# Shaping a nanobody against ribonuclease VapC

A phenylalanine is the only aromatic residue in a largely helical patch on ribonuclease VapC from Cyanobacteriota. Leucines and a valine extend the nonpolar surface around it, while serine, threonine and glutamine side chains offer hydrogen bonds. This patch is the site for the nanobody examined here.

Target sequence: MKKALLDTNILSYFLRGELQVVTKLSEYQQFHSNLTFSILTYYEIKSGLLYKDAGKLLQQFEILANGSEILPLDLEIANVASIIYTDLRQRGLLITPIDLLIAASAIQHDCVLITANIKHFQNIFNLEYDNWAAPPLS

Starting nanobody: EVQLVESGGGLVQPGRSLTLSCAASGSTSDNYYNGWYRQAPGKQRELVAAILRGGTEYADSVKGRFTISRDNAKNSIYLQMNSLRPEDTALYYCARRDIFMLDDYYWGQGTQVTVSS

Predicted starting complex, target first:
């Protein structure tokens, strides 16, 4: 099973105990002992929890983060992001800088990007992505 | 350290029922995800049923026939298996994890269920 980079919305679902996402992460952990997400995702979740004064959930997030691999930004990710930016801008399909850097992190680290916002990322070449929050087949 | 011990497997005829039990050591918490998985020979391990905070999820192949439940007083998870079919033959595993403490993720040894005439 390929290494996954978890986007902010997927981690938010996980923190709330959404059973479908917890189930997918539990299956993923049979192959990868740690979860992986970007330093940008850490920033987005923590800033949101601080803004909402969600102290208990913030403590639970810090426990999760302490057991996780948090990918820093570096020059290689910035280079990949600049190529994505130029391509999307030329095509009139720009996304936010944070989403763009998360996608670049996934590409640079050979990860599948796991996101509930597939439409944000579907136009990025060489990006593998999936949505673990999609409803189960009935 | 948490230990999970499954029981209740066996040889049964098609159309019959079995109840699997998973006894856990240690305390219980609404942060614990519990799941039943199965693995048939030559196949990958698959989710059968999961329970977290009163929510349940089932594989399509077992919906309407299998029911997962939790008894916090006994620190136990159950899988009621009705209308058993030969394709339900597998080694059944109980799993438990804490949502937030990633190294708090445990598997039982498995219990065999064989459905044949």
């Amino acid at each position: 099973m390929k290494k996954a980079l978890l986007d902010t919305n997927i981690l938010s679902y996980f923190l709330r105990g959404e059973l479908q996402v917890v189930t997918k992460l539990s299956e993923y952990q049979q192959f990868h002992s740690n979860l992986t997400f970007s330093i940008l995702t850490y920033y987005e979740i923590k800033s949101g929890l601080l803004y909402k004064d969600a102290g208990k959930l913030l403590q639970q997030f810090e426990i999760l983060a302490n057991g996780s691999e948090i990918l820093p930004l570096d020059l290689e990710i910035a280079n990949v992001a600049s190529i994505i930016y130029t391509d999307l801008r030329q095509r009139g399909l720009l996304i936010t800088p944070i989403d763009l850097l998360i996608a670049a992190s996934a590409i640079q680290h050979d990860c599948v990007l796991i996101t509930a916002n597939i439409k944000h990322f579907q136009n990025i070449f060489n990006l593998e992505y999936d949505n673990w929050a999609a409803p189960p087949l009935s | 350290e948490v230990q999970l011990v499954e029981s209740g497997g066996g040889l049964v005829q098609p159309g019959r029922s079995l109840t699997l039990s998973c006894a856990a050591s240690g305390s219980t918490s609404d942060n614990y995800y519990n799941g039943w998985y199965r693995q048939a020979p030559g196949k990958q391990r698959e989710l059968v049923a999961a329970i977290l905070r009163g929510g349940t999820e089932y594989a399509d192949s077992v919906k309407g026939r299998f029911t997962i439940s939790r008894d916090n007083a006994k620190n136990s998870i159950y899988l009621q298996m009705n209308s058993l079919r030969p394709e339900d033959t597998a080694l059944y595993y109980c799993a438990r994890r804490d949502i937030f403490m990633l190294d708090d993720y445990y598997w039982g040894q498995g219990t065999q269920v064989t459905v044949s005439s």

All structures and changes in binding are computed predictions, not measurements. Residues are numbered sequentially along each chain, without an antibody numbering scheme. Each candidate is made from, and compared with, the best design so far, called the template.

At the start, the binder's CDR1 and CDR2 loops cover target Leu19, Val22 and Thr23. CDR3 reaches from the target's phenylalanine, Phe14, across to Leu35 and Leu64.

## Candidate 1: p.Leu52Glu

The CDR2 mutation p.Leu52Glu lowers predicted affinity. Binder Leu52 rests against target Gly17 and Val22, whereas the glutamate variant cannot be placed reliably. A carboxylate is probably costly to bury against this nonpolar surface.

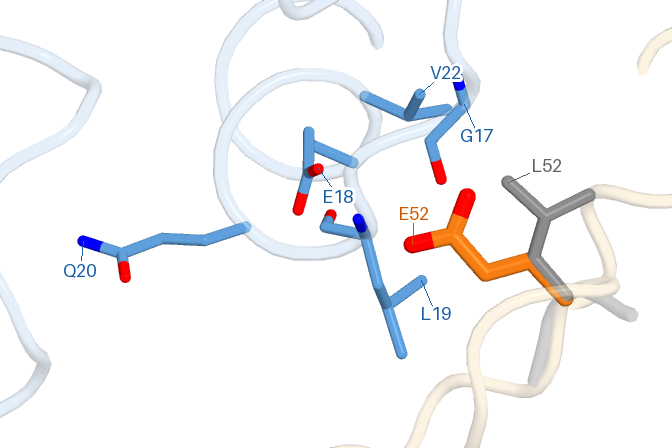
The p.Leu52Glu variant is overlaid on the template's pose near target Gly17, Leu19 and Val22, with the old side chain gray, the new one orange and target residues blue. In every panel, a dashed line is a polar contact in that particular model; some don't hold up in repeat predictions, and the text doesn't count them.

## Candidate 2: p.Ile99Leu

With p.Ile99Leu in CDR3, predicted binding is weaker. Binder Ile99 lies against target Phe14, and the variant yields no dependable pose. The two side chains differ only in branching, so shape may matter in this version of the loop.

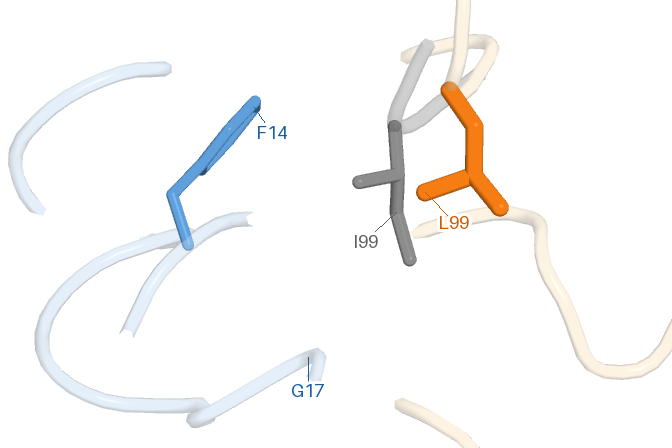
An overlay on the template's pose shows p.Ile99Leu beside target Phe14 and Gly17.

## Candidate 3: p.Phe100Leu and p.Tyr105Pro

Combining p.Phe100Leu and p.Tyr105Pro in CDR3 weakens predicted binding. In the template, Phe100 contacts target Leu15 and Gln60, and Tyr105 hydrogen-bonds to the backbone of target Ser26. The candidate's placement is uncertain, and losing either the phenyl ring or the tyrosine side chain could be responsible.

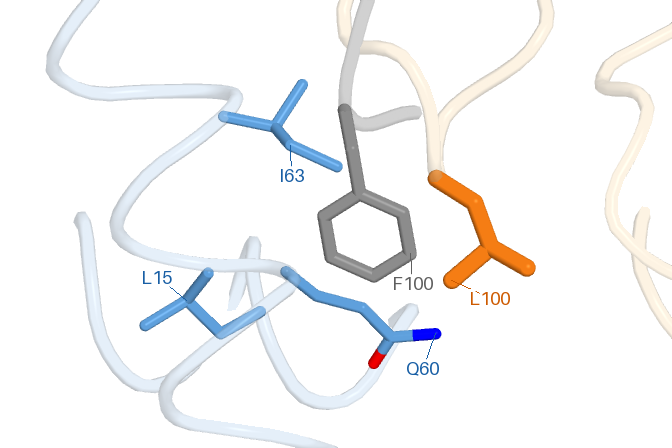
The mutation p.Phe100Leu is superimposed on the template's pose near target Leu15, Gln60 and Ile63.

## Candidate 4: p.Asp103Gln

The CDR3 mutation p.Asp103Gln gives much higher predicted affinity, and this candidate becomes the template. Asp103 has no steady partner, and glutamine only grazes target Ser33 and Asn34.

Elsewhere, binder Tyr33 gains a hydrogen bond to target Thr23, binder Glu57 packs against that threonine, and binder Arg97 bonds to target Ser26. Tyr33 stops packing on target Ser26, and binder Leu102 leaves target Gly67. Removing the charge may help the loops settle, since the glutamine's own contacts hardly explain the gain.

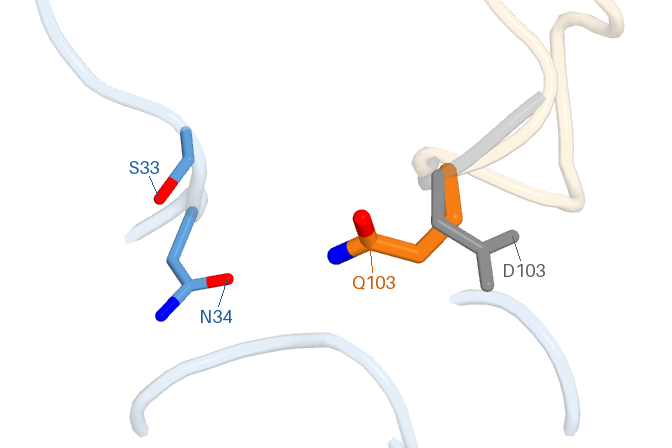
The site of p.Asp103Gln is shown with target Ser33 and Asn34.

## Candidate 5: p.Thr28Ile and p.Arg97Phe

Predicted binding is much weaker with p.Thr28Ile in CDR1 and p.Arg97Phe in CDR3. Neither residue at binder position 28 has a steady target contact. Arg97 hydrogen-bonds to target Ser26 and Gln29, while phenylalanine instead packs against Val22 and Ser26.

Binder Tyr33 trades its bond to target Thr23 for packing on Ser26. New hydrogen bonds, from binder Tyr37 to target Ser26 and from the binder's Leu102 backbone to target Gln29, apparently fail to compensate.

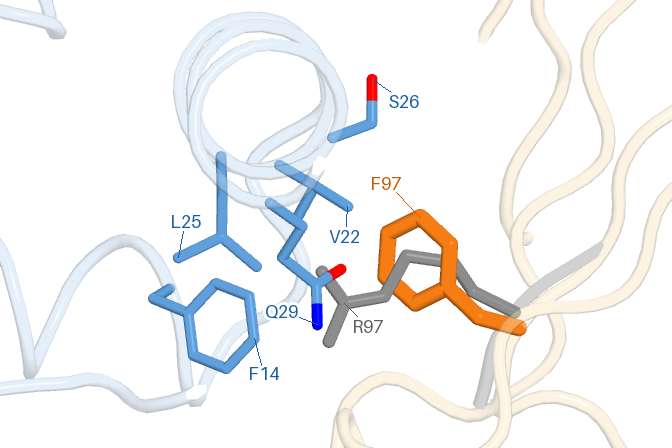
Target Phe14, Val22, Ser26 and Gln29 are drawn around p.Arg97Phe.

## Candidate 6: p.Arg97Phe

On its own, p.Arg97Phe sharply lowers predicted affinity, so the preceding loss does not require p.Thr28Ile. The ring again replaces arginine's hydrogen bonds with packing on target Val22 and Ser26, and binder Tyr33 loses its bond to target Thr23. Although binder Tyr37 reaches target Ser26 and binder Leu102 meets target Leu25, the lost polar contacts seem worth more in this loop.

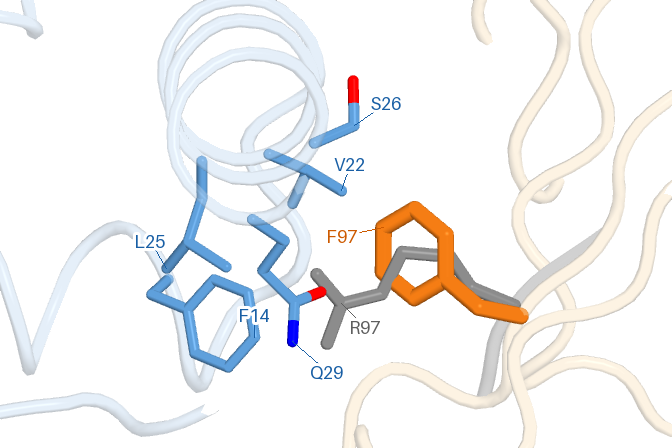
The single mutation p.Arg97Phe appears with target Val22, Leu25, Ser26 and Gln29.

## Candidate 7: p.Tyr33Asn

In CDR1, p.Tyr33Asn makes predicted binding far weaker. Tyr33 spreads over target Leu19, Val22 and Thr23 and hydrogen-bonds to the threonine. No reliable pose emerges with asparagine, which can form hydrogen bonds but probably cannot replace the ring's broad surface.

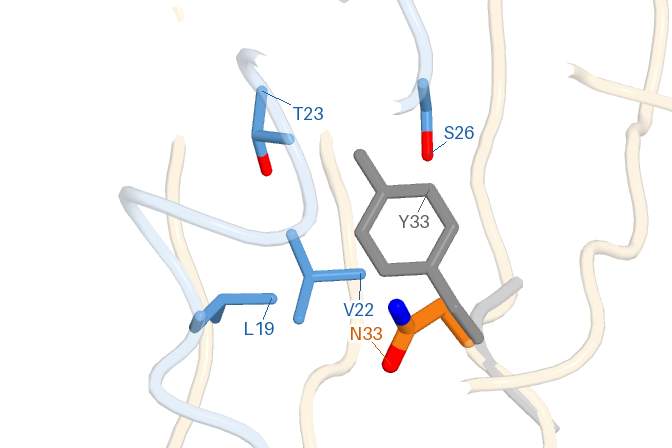
Laid over the template's pose, p.Tyr33Asn faces target Leu19, Val22, Thr23 and Ser26.

## Candidate 8: p.Arg53Gly, p.Glu57Asp and p.Phe100Tyr

Together, p.Arg53Gly, p.Glu57Asp and p.Phe100Tyr give much lower predicted affinity. In the template's CDR2, Arg53 bonds to the backbone of target Arg16, while Glu57 contacts target Leu19 and bonds to Thr23. Glycine removes the first side chain, aspartate shortens the second, and tyrosine adds a hydroxyl to the ring that meets target Leu15 and Gln60. The resulting pose is uncertain, and these effects cannot be separated.

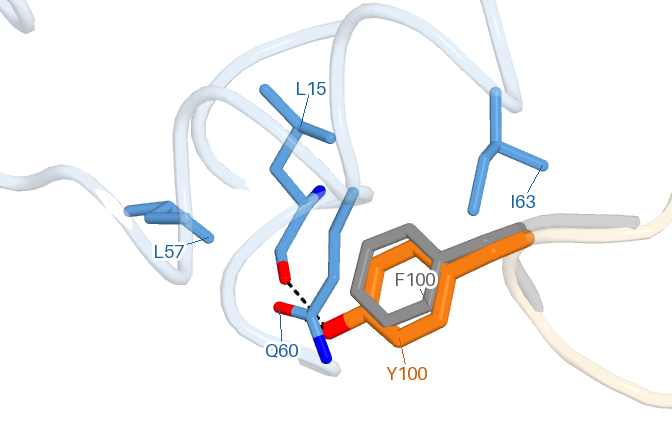
A close view shows p.Phe100Tyr with target Leu15, Leu57, Gln60 and Ile63.

## Candidate 9: p.Arg97Phe, p.Met101Arg and p.Leu102Pro

The CDR3 mutations p.Arg97Phe, p.Met101Arg and p.Leu102Pro raise predicted affinity, and all three enter the template. Phe97 gives up arginine's hydrogen bonds to lie against target Val22, Leu25 and Ser26. Arg101 packs against target Ile63, which methionine only brushes. Pro102 keeps leucine's contacts with target Leu35 and Leu64 and adds a backbone hydrogen bond to Gln29.

The backbones of binder Phe100 and target Leu64 also form a hydrogen bond. Binder Tyr33 and Tyr37 engage target Ser26, although Tyr33 loses its bond to Thr23. Because p.Arg97Phe alone is harmful, one or both companions must offset its cost, perhaps through proline's restriction of the loop's shape.

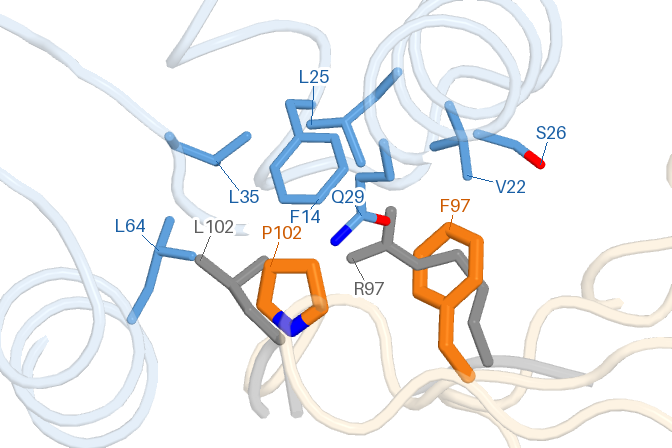
The mutations p.Leu102Pro and p.Arg97Phe are shown among target Val22, Leu25, Ser26, Gln29, Leu35 and Leu64.

## Candidate 10: p.Tyr33Val

Predicted affinity falls steeply with p.Tyr33Val. Tyrosine covers target Leu19, Val22 and Ser26, but valine reaches only Val22. Binder Leu52 also leaves that residue, and the hydrogen bonds from binder Glu57 to target Thr23 and binder Phe100 to target Leu64 disappear. The large ring appears to support contacts beyond its own.

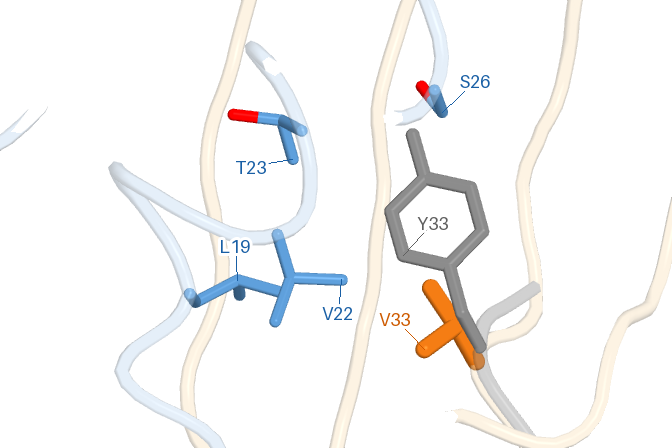
Target Leu19, Val22, Thr23 and Ser26 frame p.Tyr33Val.

## Candidate 11: p.Tyr33Phe and p.Gly55Lys

Pairing p.Tyr33Phe with p.Gly55Lys strengthens predicted binding, and both are carried forward. Phe33 keeps tyrosine's packing and adds target Thr23, suggesting that the hydroxyl is dispensable here. In CDR2, Lys55 only skims target Leu19, as glycine does.

The binder's framework becomes more involved, with Tyr37 against target Gln30 and Leu47 against target Glu27. Binder Glu57 also gains a bond to the backbone of target Gln20. Neither mutation is tested alone, so the gain belongs to the pair.

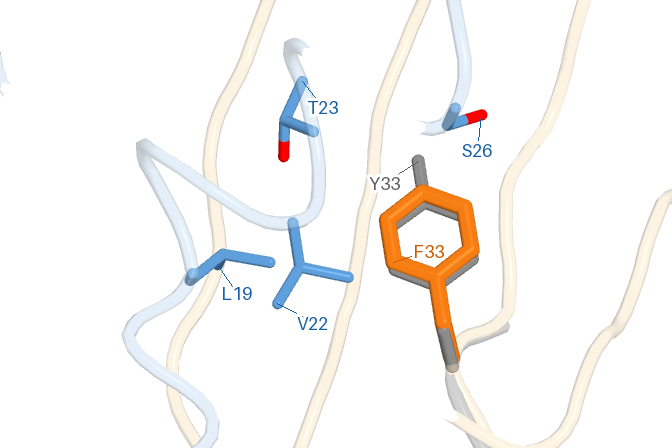
The mutation p.Tyr33Phe is seen against target Leu19, Val22, Thr23 and Ser26.

## Candidate 12: p.Thr56Arg, p.Ile99Val and p.Phe100Ile

With p.Thr56Arg, p.Ile99Val and p.Phe100Ile, predicted binding is much weaker. Position 56 in CDR2 remains marginal to target Leu19, and Val99 retains target Phe14 and Val22. Ile100 keeps target Gln60 but loses Leu15 and Leu57, gaining Ile63 and a backbone bond to Leu64.

Framework packing on target Glu27 and Gln30 is lost, along with binder Tyr105's bond to target Ser26. Removing the ring from the target's leucines is a plausible cause, though it is not isolated.

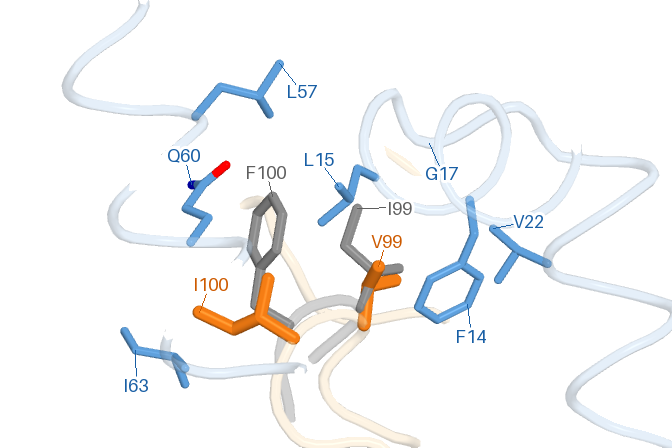
Both p.Phe100Ile and p.Ile99Val appear with target Phe14, Leu15, Val22, Leu57, Gln60 and Ile63.

## Candidate 13: p.Phe100Tyr, p.Arg101Leu and p.Tyr105Asp

Far lower predicted affinity follows p.Phe100Tyr, p.Arg101Leu and p.Tyr105Asp. The template sets Phe100 against target Leu15, Leu57 and Gln60, Arg101 against target Ile63, and Tyr105 against target Ser26 and Gln29. The candidate has no trustworthy pose. A hydroxyl near the leucines or aspartate's short reach could contribute.

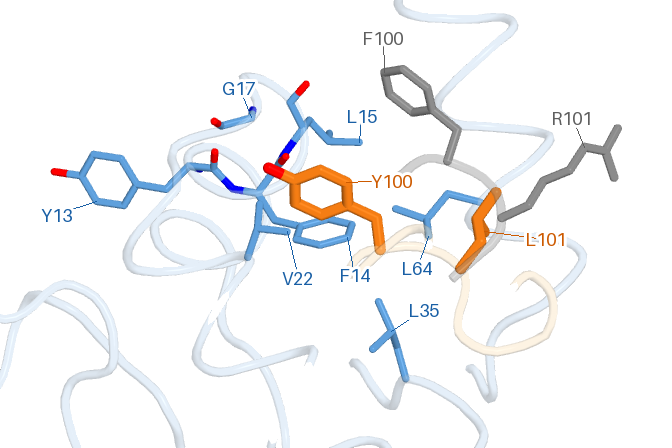
An overlay on the template's pose places p.Phe100Tyr and p.Arg101Leu with target Phe14, Leu15, Leu35 and Leu64.

## Candidate 14: p.Phe33Gly and p.Phe97Ser

Introducing p.Phe33Gly and p.Phe97Ser greatly weakens predicted binding. Both template rings contact target Val22 and Ser26, and Phe33 also covers Leu19 and Thr23. Without them the binder cannot be positioned confidently, presumably because little remains to cover this face of the helix.

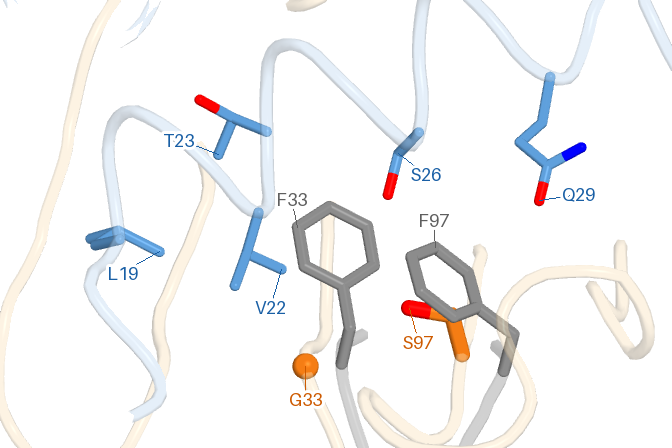
Superimposed on the template's pose, p.Phe33Gly and p.Phe97Ser lie beside target Leu19, Val22, Thr23, Ser26 and Gln29.

## Candidate 15: p.Phe33Thr

For p.Phe33Thr, predicted affinity is much lower. Of the ring's partners, threonine retains only target Val22. Binder Leu52 loses that valine, and the framework releases target Glu27 and Gln30. Polar threonine and nonpolar valine both fare poorly at position 33, which points to inadequate size and shape.

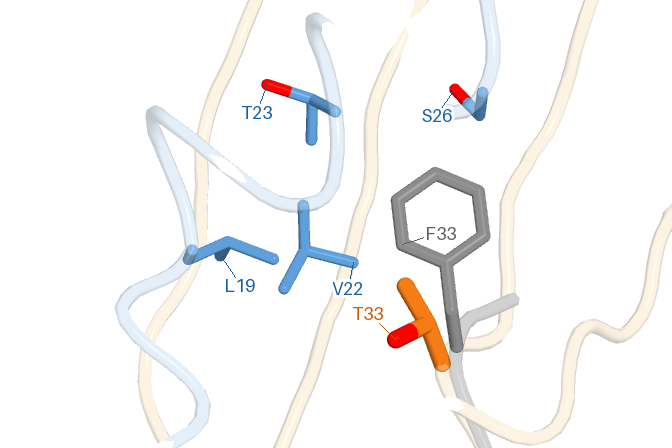
The close-up shows p.Phe33Thr with target Leu19, Val22, Thr23 and Ser26.

## Candidate 16: p.Glu57Ser, p.Ile99Leu and p.Pro102Gln

The combination of p.Glu57Ser, p.Ile99Leu and p.Pro102Gln leaves predicted binding far weaker. Ser57 loses glutamate's hydrogen bonds to target Gln20 and Thr23, while Leu99 preserves contact with target Phe14 and Val22. Gln102 bonds to target Gln29 and the Leu35 backbone and still packs on Leu35 and Leu64, but lacks proline's contact with Phe14.

Binder Leu52 gains target Leu19, yet packing on target Glu27, Gln30 and Leu57 is lost. Serine's shorter reach or a looser CDR3 may outweigh the new contacts.

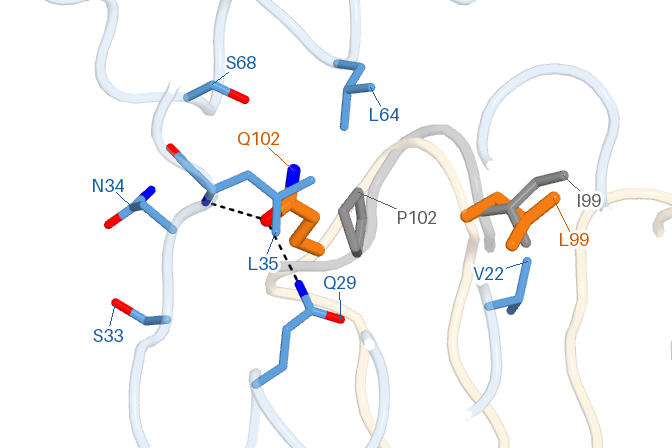
Target Val22, Gln29, Leu35 and Leu64 accompany p.Pro102Gln and p.Ile99Leu.

## Candidate 17: p.Ala50Leu and p.Pro102Leu

Predicted affinity drops sharply with p.Ala50Leu and p.Pro102Leu. Ala50 in CDR2 lightly touches target Leu19 and Thr23, while Pro102 sits against target Phe14, Leu35 and Leu64. The candidate's pose is unresolved. Leucine might crowd position 50, or losing proline might expose the cost of Phe97 again.

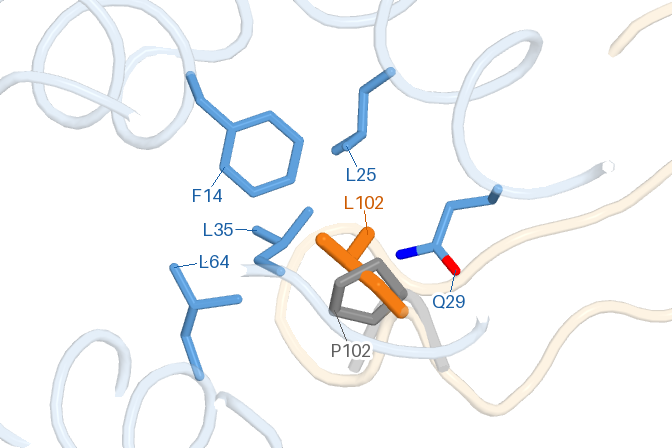
The mutation p.Pro102Leu is drawn with target Phe14, Gln29, Leu35 and Leu64.

## Candidate 18: p.Ile99Leu

On this template, p.Ile99Leu leaves predicted affinity essentially unchanged, and isoleucine stays. Leucine keeps target Phe14 and Val22 and adds Gly17 without evident benefit. The same mutation weakens predicted binding in the starting design, so its effect appears to depend on its surroundings.

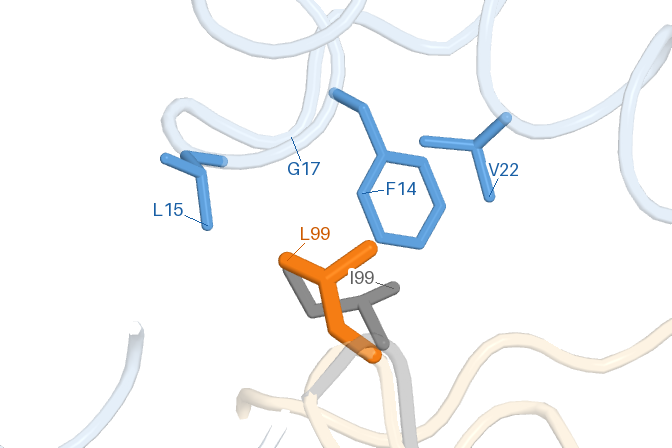
Target Phe14, Leu15, Gly17 and Val22 are shown around p.Ile99Leu.

## The resulting design

Candidate 11 is the best overall, with much stronger predicted binding than the start and a confidently modelled interface. It carries p.Tyr33Phe, p.Gly55Lys, p.Arg97Phe, p.Met101Arg, p.Leu102Pro and p.Asp103Gln.

Final nanobody: EVQLVESGGGLVQPGRSLTLSCAASGSTSDNYFNGWYRQAPGKQRELVAAILRGKTEYADSVKGRFTISRDNAKNSIYLQMNSLRPEDTALYYCARFDIFRPQDYYWGQGTQVTVSS

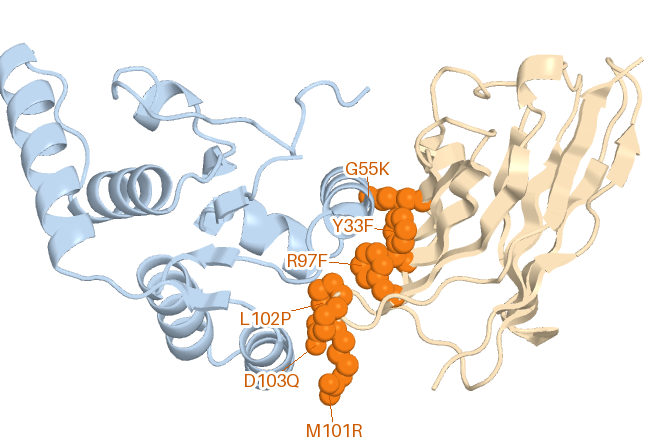
The whole complex shows the target in pale blue and the binder in pale orange, with side chains that differ from the start as orange spheres.

## What this target wants from a binder

The predictions favor an aromatic ring at binder position 33, spread over target Leu19, Val22, Thr23 and Ser26. They also favor nonpolar Leu52 beside target Val22, and isoleucine or, in the final setting, leucine at position 99 against target Phe14. Glutamine is strongly preferred to aspartate at position 103, despite making little contact.

Binder Phe97 is favored only in the company of Arg101 and Pro102; without them, hydrogen-bonding Arg97 fares much better. Binder Phe100 supplies packing against the target's leucines, while Arg53, Glu57 and Tyr105 supply hydrogen bonds. The predictions support keeping these four, although each is changed only alongside other mutations.

The changes to avoid, on this computed evidence, are small side chains at position 33, a negative charge at 52 or 103, and phenylalanine at 97 without the accompanying changes in CDR3.